# Shaping a minibinder for a HEPN domain protein

The target is a HEPN domain-containing protein from a Gammaproteobacteria bacterium, possibly a single domain of it.

Target sequence: MSKPTEDELATALESAKLMREKDNDPFYLGKTLLHYHYHMRFLEEVKNCAEAYLHSGLSDSGHRRLLQAIKRLHQEERRSANREDPALGL

The starting design is a 78-residue minibinder: SMREIIRALRRRAEDIRRRGATRDSLSDFLRALLDAFDDFLDSDELDDDILEAFIDLFFIFFDIIRDFFRRGGDDDDG

This is the structural model for those sequences.
């Protein structure tokens, strides 16, 4: 399965936002896409920070940024596991 | 399987801790952890148990890194 291009994803996210703004999301496609995209941003941030940490030769600043990314991911994972509604938590 | 990969990474982290970390062993470990994490992100299933196991591995790694730099391991002239 191929990943969407950046342009395809941007279009899908704008469509999802419009569906929710207009209260016209009867199959929950917009809600589901926005939810998983939000979570994927935390995961991608960890990946990006880990790459930067490796590239920096395990620098002090790289360590702090990666640690904070992991803590943010952990907080979001625990929030989701406790079934807190992201709309309520925002 | 992803569980076997995580278990192997956990054993490797314990081995690094027991033998004494070096900058090279820490970099190699983080590369392996990141490669496994990237494979997990490319899967179609984001299993919460596996994600939590990766988070635990990252925290184990940070404990090792903190201990390594506290002792001056990278700049140890020995």
């Amino acid at each position: 399965m191929s990943k969407p291009t950046e342009d395809e994803l941007a279009t899908a996210l704008e469509s999802a936002k419009l569906m929710r703004e207009k209260d016209n999301d009867p199959f929950y496609l917009g809600k589901t896409l926005l939810h998983y995209h939000y979570h994927m941003r935390f995961l991608e941030e960890v990946k990006n920070c880990a790459e930067a940490y490796l590239h920096s030769g395990l620098s002090d600043s790289g360590h702090r940024r990666l640690l904070q990314a992991i803590k943010r991911l952990h907080q979001e994972e625990r929030r989701s596991a406790n079934r807190e509604d992201p709309a309520l938590g925002l | 399987s992803m569980r076997e990969i995580i278990r192997a990474l956990r054993r490797r982290a314990e081995d690094i801790r027991r033998r004494g970390a070096t900058r090279d062993s820490l970099s190699d470990f983080l590369r392996a952890l990141l490669d496994a994490f990237d494979d997990f992100l490319d899967s179609d299933e984001l299993d919460d148990d596996i994600l939590e196991a990766f988070i635990d591995l990252f925290f184990i790694f940070f404990d090792i890194i903190r201990d390594f730099f506290r002792r001056g391991g990278d700049d140890d002239d020995g």

The site is a mostly helical surface, running from target Y36 to E77 and including a loop at G57 and L58. The binder meets it with its second and third helices. All structures and effects here come from computer prediction, not measurement. Each candidate makes one substitution in the running best and is compared with it.

## 1. D38Y

Binder D38, in helix 2, forms a salt bridge with target K47. Is D38Y predicted to weaken or strengthen the association?

It weakens it in the prediction, and no reliable bound arrangement emerges. Tyrosine has no negative charge to offer the lysine, which probably contributes to the loss.

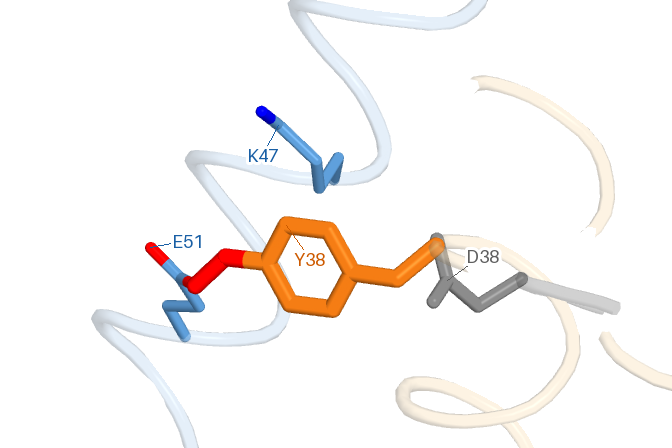
Binder D38Y near target K47 and E51, with the old side chain gray, the new one orange and target residues blue. These views use one predicted model apiece and draw its polar contacts as dashes; the text counts only contacts that most of the models share.

## 2. L26F

Binder L26, in helix 2, only grazes target L58. Does L26F leave predicted binding increased, decreased or unchanged?

Sharply decreased. The binder cannot be placed with confidence. A light contact need not mean spare room, and the rigid ring may crowd this end of the site.

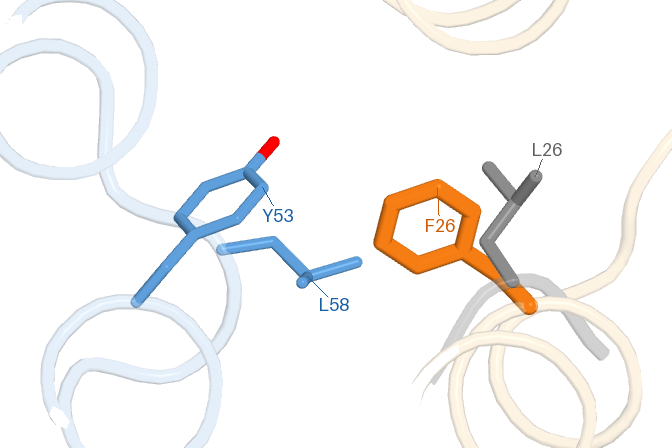
L26F laid onto the earlier design's pose, with target Y53 and L58.

## 3. D42G

Binder D42, in helix 2, has no consistent partner on the target. Does D42G improve the modelled fit?

No, predicted binding is essentially unchanged. Glycine finds no steady contact either, so this side chain seems to contribute little in the starting design.

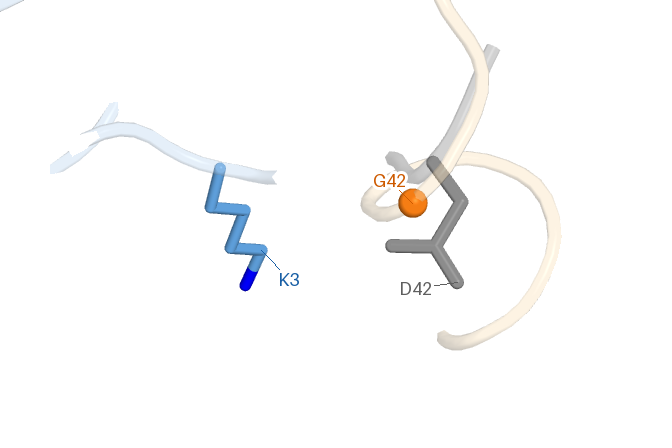
D42G, shown with target K3.

## 4. L51D

Binder L51, in helix 3, rests against target L43 and E77. Is L51D positive, negative or null for predicted affinity?

Null, most likely. Aspartate hydrogen-bonds to target H39 and touches E77, while binder F37 gains contact with target K47. These gains may be offset by losing L43 and putting a negative charge beside E77.

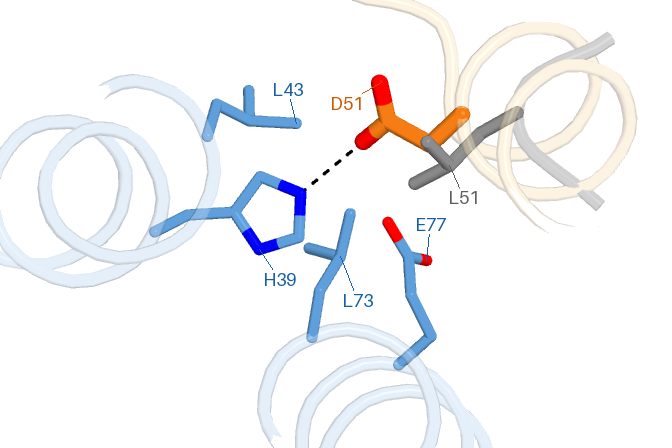
L51D among target H39, L43, L73 and E77.

## 5. L51W

Binder position 51 still holds leucine, against target L43 and E77. Should L51W weaken or strengthen the modelled association?

It weakens it greatly, leaving no dependable model of the complex. Since the small aspartate is tolerated, tryptophan's bulk is the likely problem.

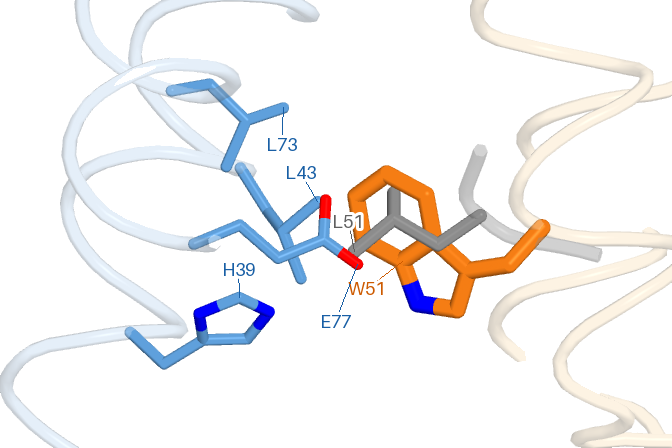
L51W with target H39, L43, L73 and E77.

## 6. R31M

Binder R31, in helix 2, pairs with target E51 and leans on L54. With R31M, does computed binding rise, fall or hold?

It falls steeply, and the binder's placement becomes uncertain. Methionine could plausibly cover a leucine but cannot form a salt bridge, suggesting that arginine's charged tip matters.

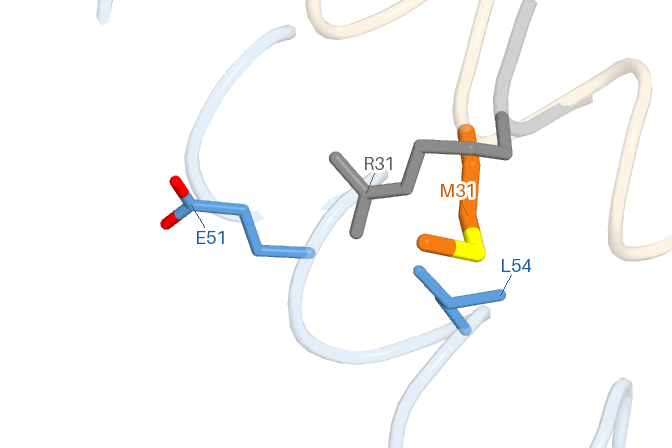
R31M beside target E51 and L54.

## 7. F62L

Binder F62, in helix 3, sits against target H63, L66, L67 and I70. Does F62L improve predicted complementarity?

Yes, predicted binding improves, and this candidate becomes the running best. Leucine keeps the same partners, and binder F59 now reaches target L67. A smaller hydrophobic side chain may let the helix settle more snugly.

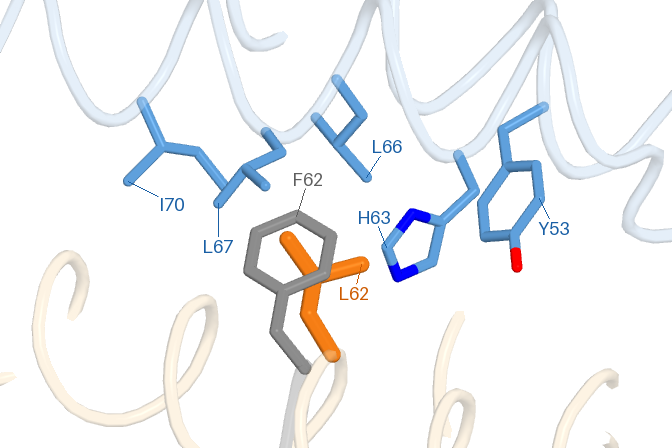
F62L among target Y53, H63, L66, L67 and I70.

## 8. I55F

Binder I55, in helix 3, contacts target L73 and H74. How does I55F rate for predicted affinity: positive, negative or null?

Strongly negative, most likely. The prediction settles on no convincing complex. Both residues are hydrophobic, so shape is the probable cause, with the ring too large for the space between the helices.

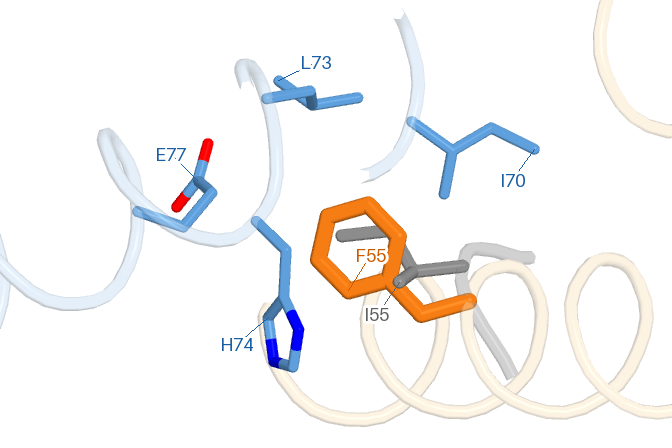
I55F facing target I70, L73, H74 and E77.

## 9. L34Q

Binder L34, in helix 2, lies across target K47, A50 and E51. Is L34Q expected to loosen or tighten the association?

It loosens it greatly in the prediction, with no trustworthy docking. Despite the charged neighbours, this spot appears to need a nonpolar group: burying an amide is costly unless it finds hydrogen bonds.

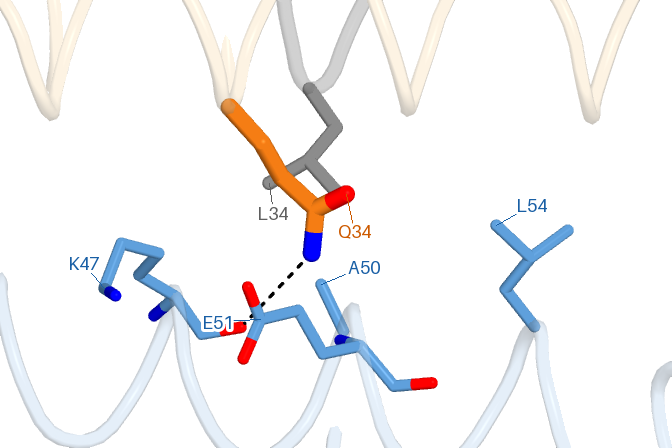
L34Q with target K47, A50, E51 and L54.

## 10. L51F

In the running best, binder L51 still meets target L43 and E77. Does L51F increase predicted binding, decrease it or leave it unchanged?

It decreases it severely, and the bound position is unresolved. Phenylalanine fares like tryptophan, reinforcing the inference that there is too little room for an aromatic ring.

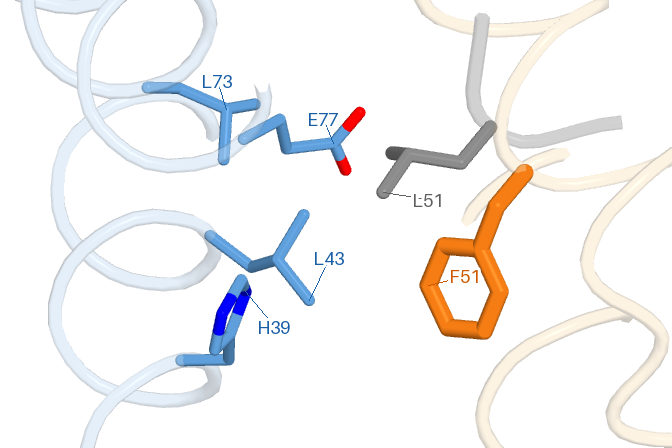
L51F near target H39, L43, L73 and E77.

## 11. L34I

Binder L34 touches target K47, A50 and E51. Does L34I make the modelled surfaces a better match?

Yes, predicted binding improves, and L34I joins F62L in the running best. Isoleucine keeps A50 and E51 but trades K47 for L54, and binder R31 regains its salt bridge with target E51. Unlike glutamine it stays nonpolar, and its different branching seems to suit the patch around A50 and L54.

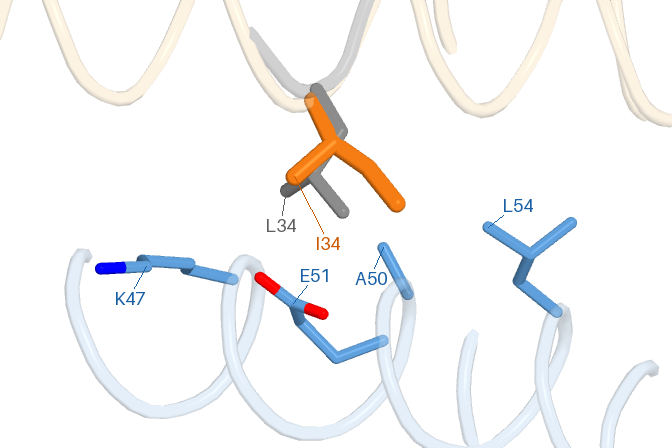
L34I against target K47, A50, E51 and L54.

## 12. L51T

Binder L51 remains in contact with target L43 and E77. Is L51T a gain, a loss or neither for computed affinity?

A gain, most likely, and it is carried forward. Threonine touches target L73 and E77. Binder L46 now meets target M40 and binder F58 meets target A50, although binder E52 comes near the like-charged target E77.

A small, uncharged residue may let the surfaces close up. That would fit the poor showing of both rings, and the neutral result for aspartate, which is small but shares E77's charge.

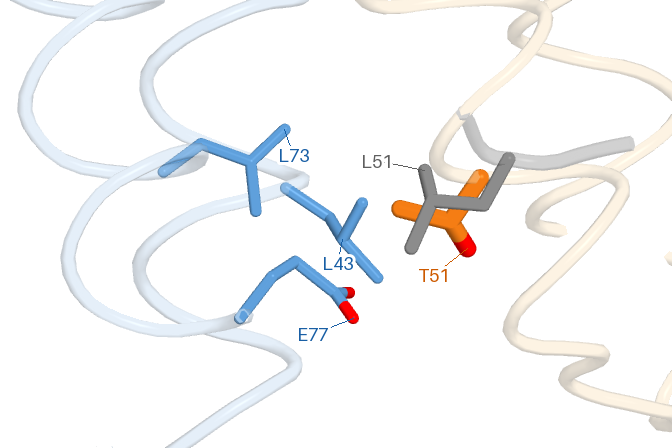
L51T with target L43, L73 and E77.

## 13. S27E

Binder S27, in helix 2, just brushes target L54 and L58. Does S27E weaken or strengthen the predicted association?

It does neither, so serine stays. Glutamate lies against both leucines, and binder F69 gains contact with target L58. The extra contact brings no evident benefit, perhaps because a charged group is a poor partner for leucines.

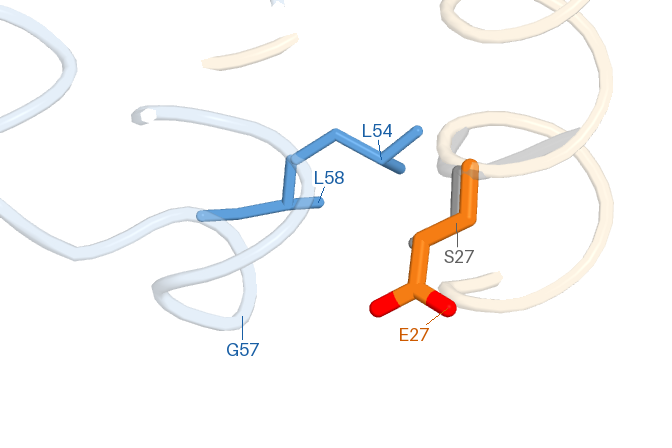
S27E near target L54, G57 and L58.

## 14. F69R

Binder F69, in helix 3, makes only glancing contact with target L58. After F69R, is modelled binding higher, lower or unchanged?

About unchanged, and the substitution is not kept. Arginine forms a salt bridge with target D60, while binder T51 loses contact with target L73. A charge pair at the rim may be worth little, since water competes for both partners.

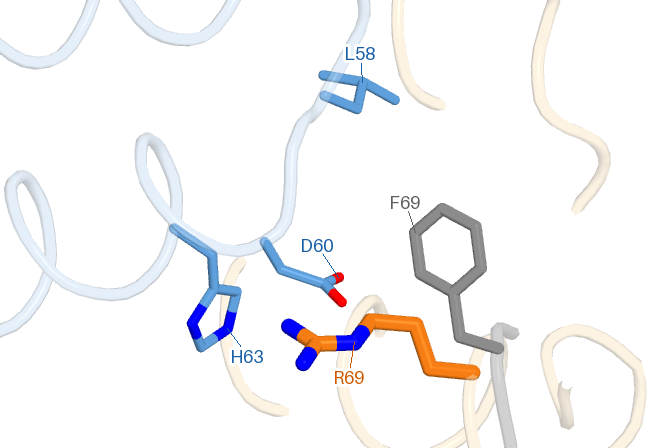
F69R with target L58, D60 and H63.

## 15. L41I

Binder L41, in helix 2, contacts target L43 and K47. Does L41I improve complementarity in the prediction?

No, predicted binding stays about level, and leucine remains. Isoleucine keeps both partners and adds target M40, while binder F69 meets target L58. Either hydrophobic shape appears to serve here.

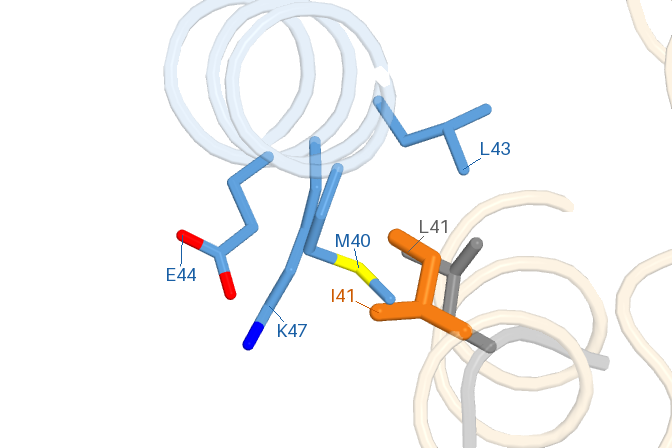
L41I among target M40, L43, E44 and K47.

## 16. D38W

Binder D38 still lies against target K47 and pairs with its charge. Is D38W positive, negative or null for expected affinity?

Strongly negative, most likely. Tryptophan still touches K47, but the salt bridge is gone. Binder F69 gains contact with target L58 and binder E52 moves away from target E77, without making up the loss. As with tyrosine, the missing charge is a likely cause, though bulk may also contribute.

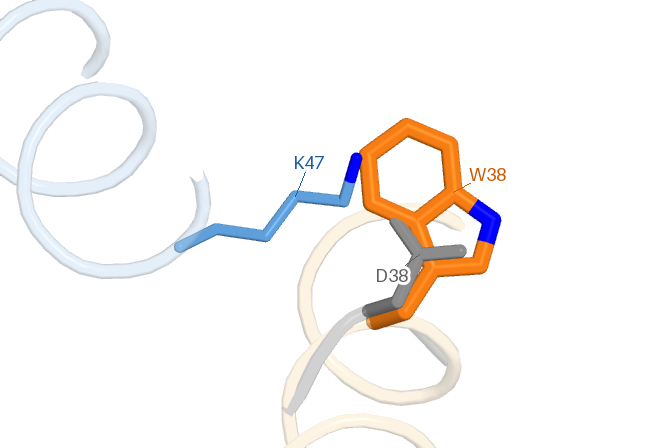
D38W beside target K47.

## What this target wants from a binder

The best design overall carries F62L, L34I and L51T, and is predicted to bind far better than the start, with a confidently modelled interface.

Final sequence: SMREIIRALRRRAEDIRRRGATRDSLSDFLRALIDAFDDFLDSDELDDDITEAFIDLFFIFLDIIRDFFRRGGDDDDG

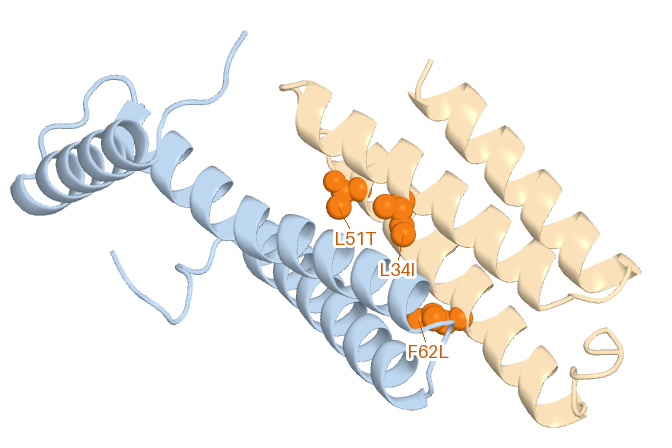
The whole final complex, with the target pale blue, the binder pale orange and side chains that differ from the start as orange spheres.

The predictions favor a closely fitted hydrophobic core. On binder helix 2, L30, I34, F37 and L41 cover the target from L43 to L54. On helix 3, I55, F58, F59 and L62 engage the stretch from target H63 to H74. Isoleucine is preferred at binder positions 34 and 55, leucine at 62 and small, neutral threonine at 51, while 41 accepts leucine or isoleucine. The roles of L30, F37, F58 and F59 rest on modelled contacts alone.

They also favor keeping binder D38 opposite target K47, and binder R31 beside target E51 and L54, although the R31 salt bridge comes and goes and is absent from the final model. Binder positions 27, 42 and 69 tolerate the substitutions tried, though D42 does pair with target K3 in the final complex.

The predictions argue against aromatic rings at binder positions 26, 38, 51 and 55, glutamine at 34 and methionine at 31. Across these candidates, a well-sized side chain in the core appears to count for more than an added contact at the edge.